# Reshaping an antibody interface on a SnoaL-like protein

A phenylalanine juts from a helix near the end of our target, a SnoaL-like domain-containing protein from the Hyaloscypha hepaticicola/Rhizoscyphus ericae species complex. The binder facing it is an antibody Fv. Every structure and binding verdict here comes from computation, not experiment.

Target sequence: MASANSQTLEAMWEYLSTLNSSSPDSAIHTYTQFFTPTATADLSGMNQPPATSHDTLAAALKALLTYYGHLERKVIAHVEGEEGSVVNAMENRLLIAGEVVEGFKECEVVRFEEGKIKEYLLYCDPAPILAVFAKKAGANT

Starting binder: VH: QVQLQESGPGLVKPSETLSLTCTVSGSFDSIQFIHWVRQPPGKGLEGLGVINAFFSAYYNSALMSRVTISKDNSKSQVSLKMSSLTAADTAVYYCARAEDGPNLDVWGQGTTVTVSS VL: DIQMTQSPSSLSASLGDRVTISCSASQGISKYLNWYQQKPDGTVKLLIYYASNLQSGVPSRFSGSGSGTDYTLTISSLQPEDIATYYCQQSDSAPITFGGGTKLEIK

Predicted structure:
């Protein structure tokens, strides 16, 4: 049986998959409710400044959704750590500026406080995202 | 409906740095690319560079040492900075968007910049 | 960078005339060629993309053709509101580059 913290993280990812560039601000703010009011989110490699509040988290998510869609989560390794922390290595299916990116490798390290996300760290290689944008800068680049 | 508006100083001195802002209104959610294009008096259009939704910028090779394009999604703004200005940089400066590929389907009205002592 | 050469640099025609403007690229661009209209007040509008596709809201008297390095814009029957400068632009490779423009005047 998955831990309550892991179930919260799964619910967050499932909710994220319903969001897109047309999502209203109310839907963006609903996403922030998975996080504590002082939570930090650092998406290393995604070219975003760290978020340190619900307001900065909402702004970061809105910026991300201008080009990013989450299509399918595939957890390939799962570790439960000290104090209910969760580590997932993933190979996700993304929609990046209208192009499907298969097997996007990312690793999340998540700490919780009272059933909400307190600290979210993401590690990824952005090269597949950069490749999409390089192609779109000119039709044959 | 997406609308673009350029703003910045009309007069700047040689050797200074130009700072222009493109403010995007309307549906910001579909904008993948913002281009800067200029037009010197009596001359044609010259692309300066582009920034994409992943904050990566590509520049005209002749200008890349002097031009920086940046994006602030919280303000719905794209900025152009150009250093080491000369009189040759006097032009109307436009921002324009492309949704997919470099087809500039929405243009700002342009802002005139004069570089003079 | 891909150089775009546009001709003529200016032209004058009568209402109802068929007008043709030419654009040449320094290398093949595989129909990744756009046309723009700049009105005298400076406003710029996309007319044609991918050599021959008419942008939404553009009158059907405008058409584009070409392949490889050589492209044309045609106005089948010139109207008074077509007074403008026309630019081609390659969309094949970054950075985008424009032709020198063709200033169109009505006699």
């Amino acid at each position: 049986m998955a831990s309550a913290n892991s179930q919260t993280l799964e619910a967050m990812w499932e909710y994220l998959s319903t969001l897109n560039s047309s999502s209203p601000d109310s839907a963006i703010h609903t996403y922030t409710q998975f996080f504590t009011p002082t939570a930090t989110a650092d998406l290393s490699g995604m070219n975003q400044p760290p978020a340190t509040s619900h307001d900065t988290l909402a702004a970061a998510l809105k910026a991300l959704l201008t080009y990013y869609g989450h299509l399918e989560r595939k957890v390939i390794a799962h570790v439960e750590g000290e104090e209910g922390s969760v580590v997932n290595a993933m190979e996700n299916r993304l929609l990046i500026a209208g192009e499907v990116v298969e097997g996007f490798k990312e690793c999340e390290v998540v700490r919780f406080e009272e059933g909400k996300i307190k600290e979210y760290l993401l590690y990824c290689d952005p090269a597949p995202i950069l490749a999409v944008f390089a192609k779109k800068a000119g039709a044959n680049t | 409906q997406v609308q673009l508006q350029e703003s910045g100083p009309g007069l700047v001195k040689p050797s200074e740095t130009l700072s222009l802002t493109c403010t995007v209104s309307g549906s910001f959610d579909s904008i993948q690319f913002i281009h800067w294009v200029r037009q010197p008096p009596g001359k044609g259009l010259e692309g300066l560079g582009v920034i994409n939704a992943f904050f990566s910028a590509y520049y005209n090779s002749a200008l890349m040492s002097r031009v920086t394009i940046s994006k602030d999604n919280s303000k719905s703004q794209v900025s152009l900075k150009m250093s080491s200005l000369t009189a040759a940089d006097t032009a109307v400066y436009y921002c324009a968007r492309a949704e997919d590929g470099p087809n500039l389907d929405v243009w700002g009205q342009g802002t005139t910049v004069t570089v003079s002592s | 960078d891909i150089q775009m050469t546009q001709s003529p640099s200016s032209l004058s025609a009568s209402l109802g005339d068929r007008v043709t403007i030419s654009c040449s690229a320094s290398q093949g661009i595989s129909k990744y060629l756009n046309w723009y209209q700049q009105k005298p007040d400076g406003t710029v509008k996309l007319l044609i993309y991918y050599a021959s596709n008419l942008q939404s809201g553009v009158p059907s008297r405008f058409s584009g053709s070409g392949s490889g390095t050589d492209y044309t814009l045609t106005i089948s029957s010139l109207q008074p509101e077509d007074i403008a400068t026309y630019y081609c632009q390659q969309s094949d490779s970054a950075p985008i580059t424009f032709g020198g423009g063709t200033k169109l005047e009505i006699k």

Numbering runs sequentially along each chain. At the start, VH Phe54 nestles among target Met46, Asn47, Tyr67, Pro126, Ile129, Leu130 and that phenylalanine, Phe133. VH Asp100 forms a salt bridge with target Lys136, while VL meets the target's tail. Each candidate is compared with the parent sequence, the best design so far.

## VH Phe33→Gln/VH Phe55→His

Problem: Do these swaps improve complementarity with the target?

Solution: No, predicted binding worsens. In the parent, VH Phe33 rests against target Lys136 and VH Phe55 grazes target Asn47. The candidate has no reliable pose. Glutamine may cover lysine's hydrocarbon stem less well than a ring does, but either swap could be responsible.

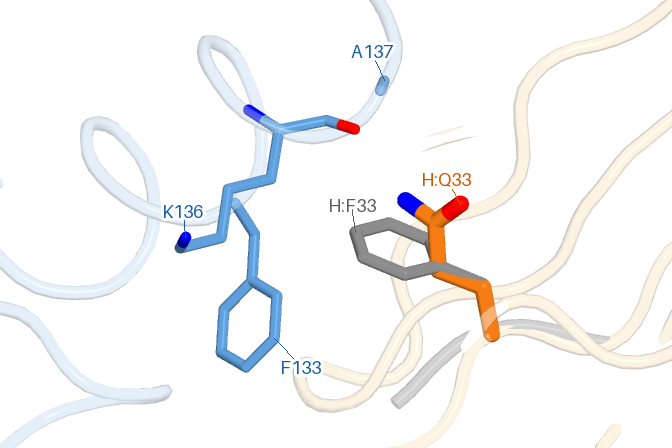
VH Phe33→Gln is overlaid on the parent pose near target Phe133 and Lys136, with the old side chain gray, the new one orange and target residues blue. These views use one predicted model apiece and draw its polar contacts as dashes; the text counts only contacts that most of the models share.

## VH Asp29→Asn/VH Asn52→Leu/VH Phe55→Asn

Problem: Might this candidate be expected to bind more poorly?

Solution: Yes, poorer binding is expected. The swaps remove a charge beside target Ser21, put a hydrophobic side chain beside target Phe133 and shrink the residue near target Asn47. Leucine seems a natural partner for an aromatic ring, but no dependable complex emerges to show how it fits.

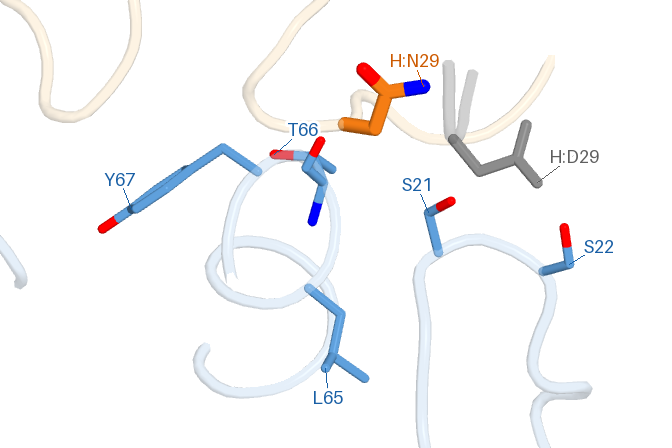
VH Asp29→Asn is overlaid on the parent pose near target Ser21 and Thr66.

## VH Ala53→Val/VH Pro102→Ala/VL Ser91→Ala

Problem: Does this trio compromise recognition of the target?

Solution: Yes, predicted recognition suffers, and the pose becomes uncertain. VH Ala53 sits against target Tyr67 and Phe133, where branching may be awkward. VH Pro102 only brushes the target but may stiffen its loop. VL Ser91 bonds to target Ala139 backbone to backbone, which alanine could in principle also do.

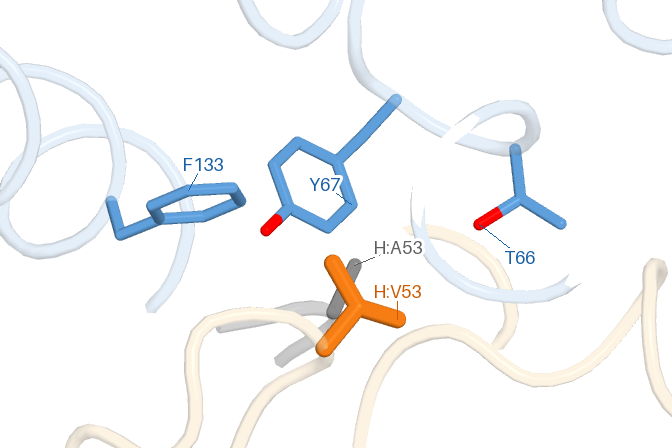
VH Ala53→Val is shown with target Tyr67 and Phe133.

## VH Phe54→Ile/VH Ser56→Leu/VL Tyr32→Ile

Problem: Could these swaps boost affinity for the target?

Solution: No, they are predicted to reduce it, leaving no trustworthy pose. VH Ser56 skims target Leu130 and VL Tyr32 touches target Ala139, but VH Phe54 is the main suspect. Isoleucine is hydrophobic too, yet probably lacks the reach and flat face to fill the ring's pocket.

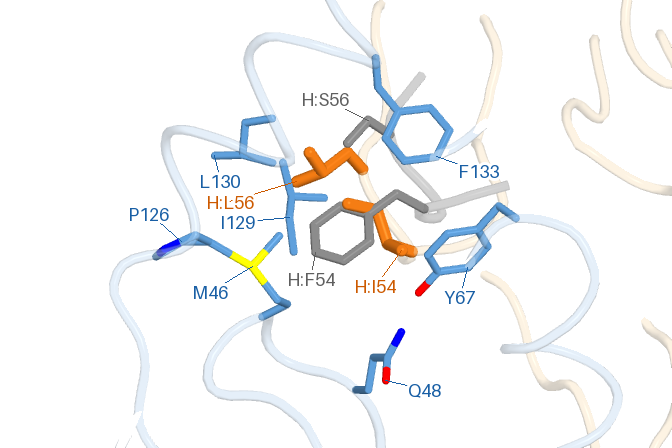
VH Phe54→Ile/VH Ser56→Leu is shown among target Met46, Tyr67, Leu130 and Phe133.

## VH Phe33→Tyr/VL Asp92→Glu

Problem: Does this pair make the antibody a weaker binder?

Solution: Yes, it is predicted to be weaker, and its placement is unresolved. Tyrosine adds a hydroxyl to the ring against target Lys136. Glutamate lengthens VL Asp92, which hydrogen-bonds to target Asn140 and the Ala139 backbone. Either conservative change might upset a close fit.

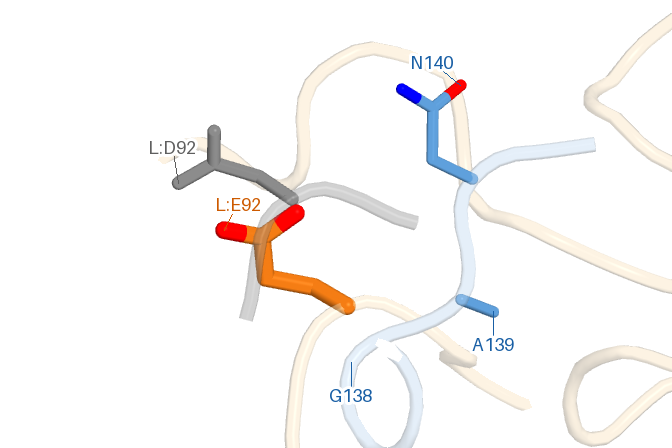
VL Asp92→Glu is shown beside target Ala139 and Asn140.

## VH Asn52→Thr/VH Gly101→Val/VL Ala94→Phe

Problem: Do these swaps improve the fit at the interface?

Solution: Yes, predicted binding improves greatly, and this becomes the parent sequence. VH Thr52 keeps the contact with target Phe133, which VH Phe33 now reaches too. VH Val101, like the glycine, just grazes target Lys136. VL Phe94 lightly touches target Ala137 and Gly138, where alanine sat against Ala137.

VL Ser91 and Asp92 lose their backbone bonds to target Ala139. Better enclosure of Phe133 may outweigh that loss, though no single swap can take the credit.

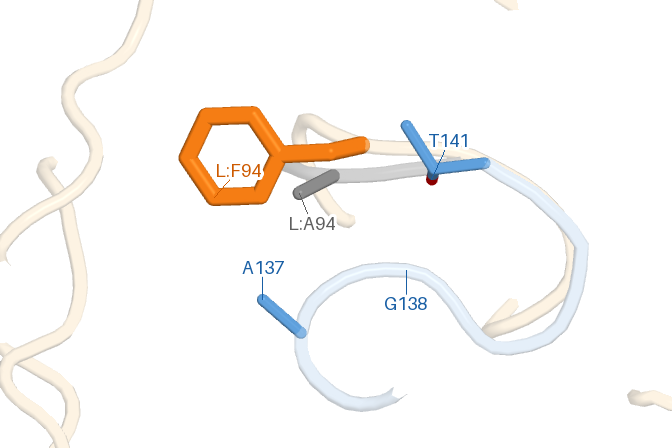
VL Ala94→Phe is shown near target Ala137 and Gly138.

## VH Val50→Ile/VH Pro102→Leu/VL Ser93→Thr

Problem: Should we expect this candidate to bind more poorly?

Solution: Yes, much poorer binding is expected, with no credible pose. The original residues only skirt the target, VH Val50 and Pro102 near Ala137, and VL Ser93 near Gly138. Added bulk or a looser loop could matter, but such faint contacts do not explain the drop.

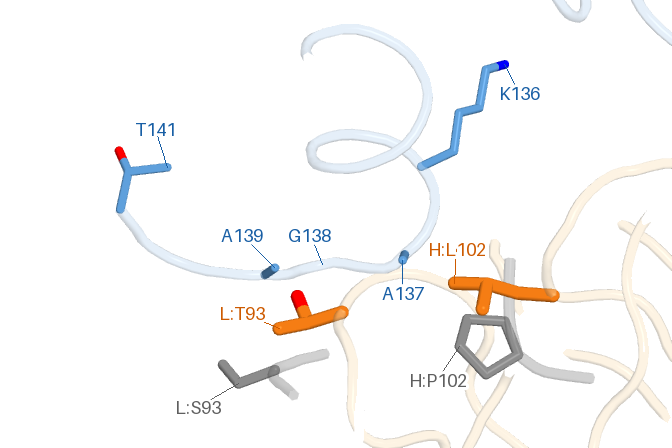
VH Pro102→Leu/VL Ser93→Thr is shown along target Lys136, Ala137 and Gly138.

## VH Thr52→Asn/VH Val101→Thr

Problem: Does this pair impair recognition?

Solution: Yes, predicted recognition is badly compromised. The restored VH Asn52 still meets target Phe133, and VH Thr101 gains contact with target Ala139, but VH Tyr58 loses target Ala137. Threonine's methyl group may suit the Phe133 ring better than an amide does, although the accompanying swap prevents a clean test.

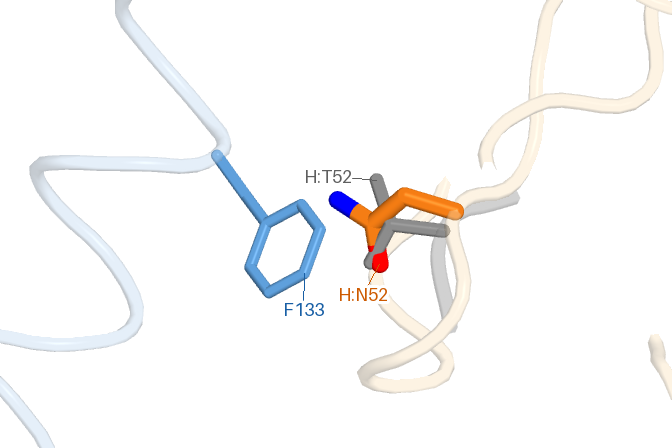
VH Thr52→Asn is shown against target Phe133.

## VH Phe33→Pro/VH Val101→Leu/VL Phe94→Tyr

Problem: Could this trio strengthen binding?

Solution: No, it likely cuts binding sharply, and the model finds no convincing pose. VH Val101 and VL Phe94 make only light contacts, whereas VH Phe33 spans target Phe133 and Lys136. Proline removes that aromatic surface and constrains the backbone, making it the likeliest cause.

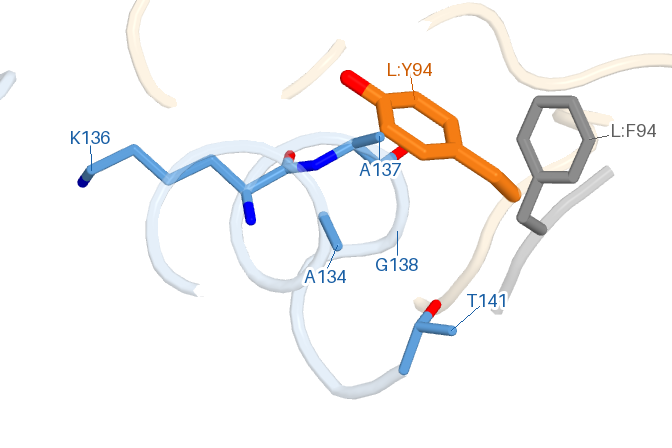
VL Phe94→Tyr is overlaid on the parent pose near target Ala137 and Gly138.

## VH Phe55→Gln/VL Tyr32→Leu

Problem: Do these swaps weaken the binder?

Solution: No, it is predicted to be stronger, and both swaps carry forward. VH Phe55 has been leaning on target Asn47, and glutamine instead hydrogen-bonds to that residue's backbone. An amide plausibly suits this polar edge better than a ring. VL position 32 has no persistent target contact before or after, though an indirect contribution is possible.

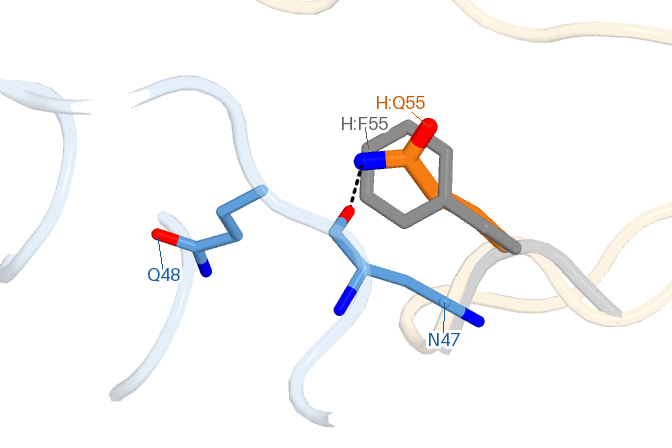
VH Phe55→Gln is shown beside target Asn47 and Gln48.

## VH Asp29→Tyr/VL Ser93→Arg/VL Pro95→Ile

Problem: Does this trio improve complementarity?

Solution: No, predicted binding worsens greatly, and the antibody shifts. VH position 29 trades target Lys62, a good neighbor for an acid, for Ala59. VL Arg93 brushes target Lys136 and Ala137 instead of Gly138, and VL Ile95 reaches Ala137 where proline made no lasting contact.

Other contacts form, but VH Phe54 loses target Tyr67, and VH Gln32 and Gln55 lose their bonds to the target backbone. The additions apparently cannot repay the disturbed core.

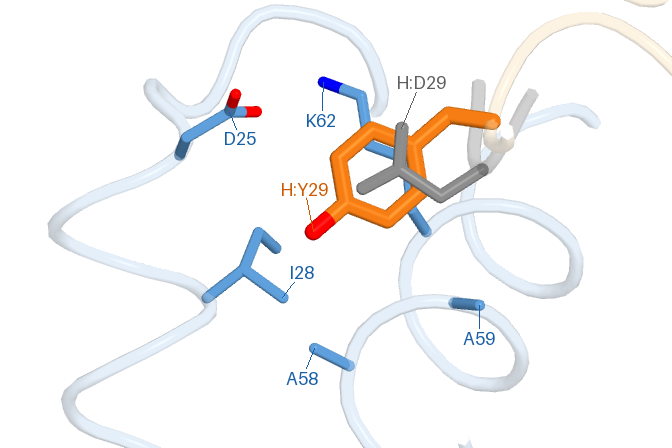
VH Asp29→Tyr is shown near target Ala59 and Lys62, with the old binder overlaid on the new pose.

## VH Gln55→Asp/VL Pro95→Ile

Problem: Might this pair be expected to lower binding?

Solution: Yes, far poorer binding is expected, and no pose is dependable. Aspartate is shorter than the glutamine bonded to target Asn47, and its charge could be unwelcome beside backbone carbonyls. VL Pro95→Ile also appeared in the previous setback, so that proline may help shape its loop.

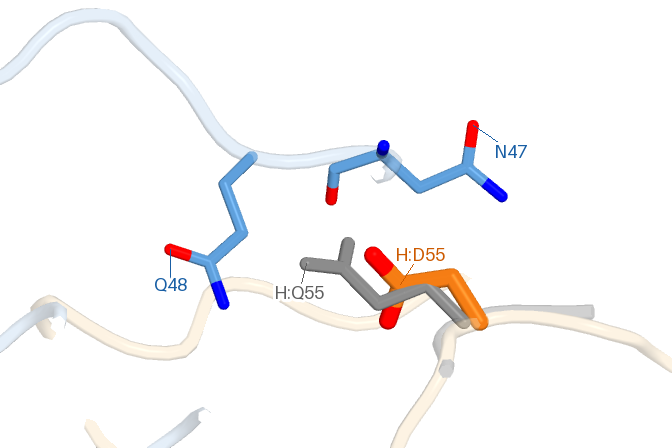
VH Gln55→Asp is overlaid on the parent pose beside target Asn47 and Gln48.

## VH Ala53→Ile/VH Ser56→Gln

Problem: Do these swaps compromise recognition?

Solution: Yes, predicted recognition declines. VH Ile53 retains target Tyr67 and Phe133 and adds a backbone hydrogen bond to target Gln48. VH Gln56 turns serine's glancing contact with target Leu130 into packing and a hydrogen bond. VH Gln32 also reaches target Phe133, but VH Phe54 loses target Pro126. Larger neighbors may be nudging the central ring from its seat.

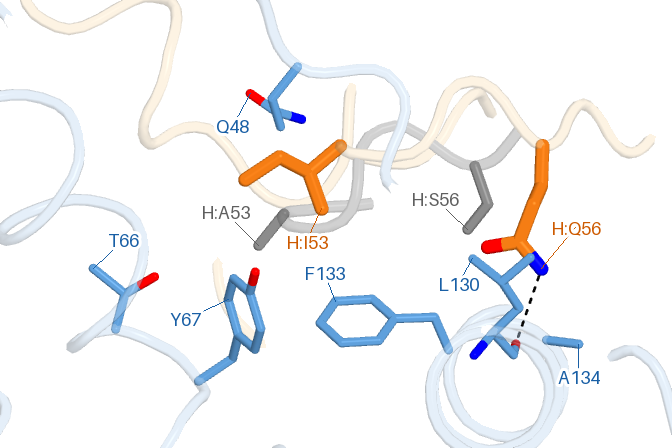
VH Ala53→Ile/VH Ser56→Gln is shown with target Gln48, Tyr67, Leu130 and Phe133.

## VH Gln55→Ala/VH Val101→Asp

Problem: Could this pair raise affinity?

Solution: Yes, it likely boosts binding, and both swaps are kept. VH Ala55 gives up the hydrogen bond to target Asn47 and merely grazes it, so that bond appears dispensable. VH Asp101 has no consistent target contact, where valine brushed Lys136.

Elsewhere, VH Gln32 loses its bond to target Thr66, while VH Ile31 settles against target Tyr67 and Ala97, and the VH Asp29 backbone bonds to target Ser21. The gain may come from this resettling of CDR-H1.

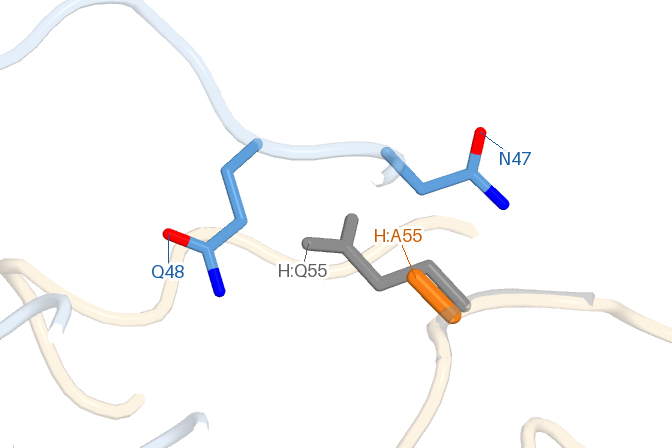
VH Gln55→Ala is shown beside target Asn47 and Gln48.

## What the target wants

The best design carries VH Asn52→Thr/VH Phe55→Ala/VH Gly101→Asp/VL Tyr32→Leu/VL Ala94→Phe. Its modelled interface is confident, and its predicted binding is far better than the starting binder's.

Final binder: VH: QVQLQESGPGLVKPSETLSLTCTVSGSFDSIQFIHWVRQPPGKGLEGLGVITAFASAYYNSALMSRVTISKDNSKSQVSLKMSSLTAADTAVYYCARAEDDPNLDVWGQGTTVTVSS VL: DIQMTQSPSSLSASLGDRVTISCSASQGISKLLNWYQQKPDGTVKLLIYYASNLQSGVPSRFSGSGSGTDYTLTISSLQPEDIATYYCQQSDSFPITFGGGTKLEIK

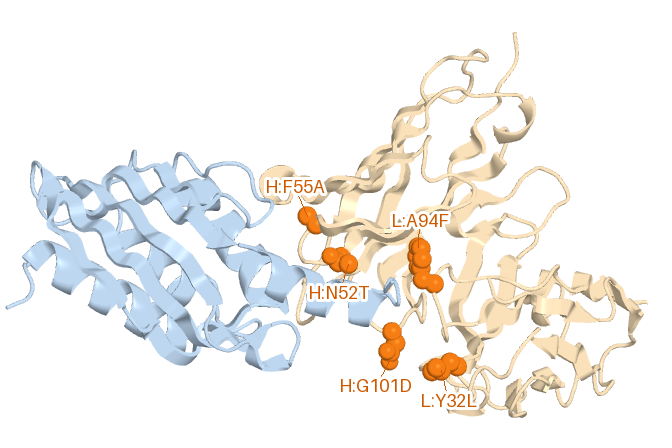
The final complex shows the target in pale blue, the binder in pale orange and side chains that differ from the start as orange spheres.

The predictions favor an aromatic core. VH Phe54 fills the largely hydrophobic pocket and bonds through its backbone to target Asn47, while VH Phe33 covers target Phe133 and Lys136. Compact VH Thr52 and Ala53 complete the enclosure of Phe133, and acidic VH Asp100 pairs with Lys136.

Around that core, the favored design sets hydrophobic VH Ile31 against target Tyr67 and Ala97, VH Tyr58 along target Ala134, Ala137 and Ala139, and VL Phe94 over target Gly138. VH position 55 can be small and neutral.

Since the swaps came in groups, the warnings are tentative. The predictions discourage replacing VH Phe33 or Phe54, enlarging VH Ala53 or Ser56, and removing VH Pro102 or VL Pro95. Above all, they argue against gaining peripheral contacts at the expense of the VH Phe54 pocket.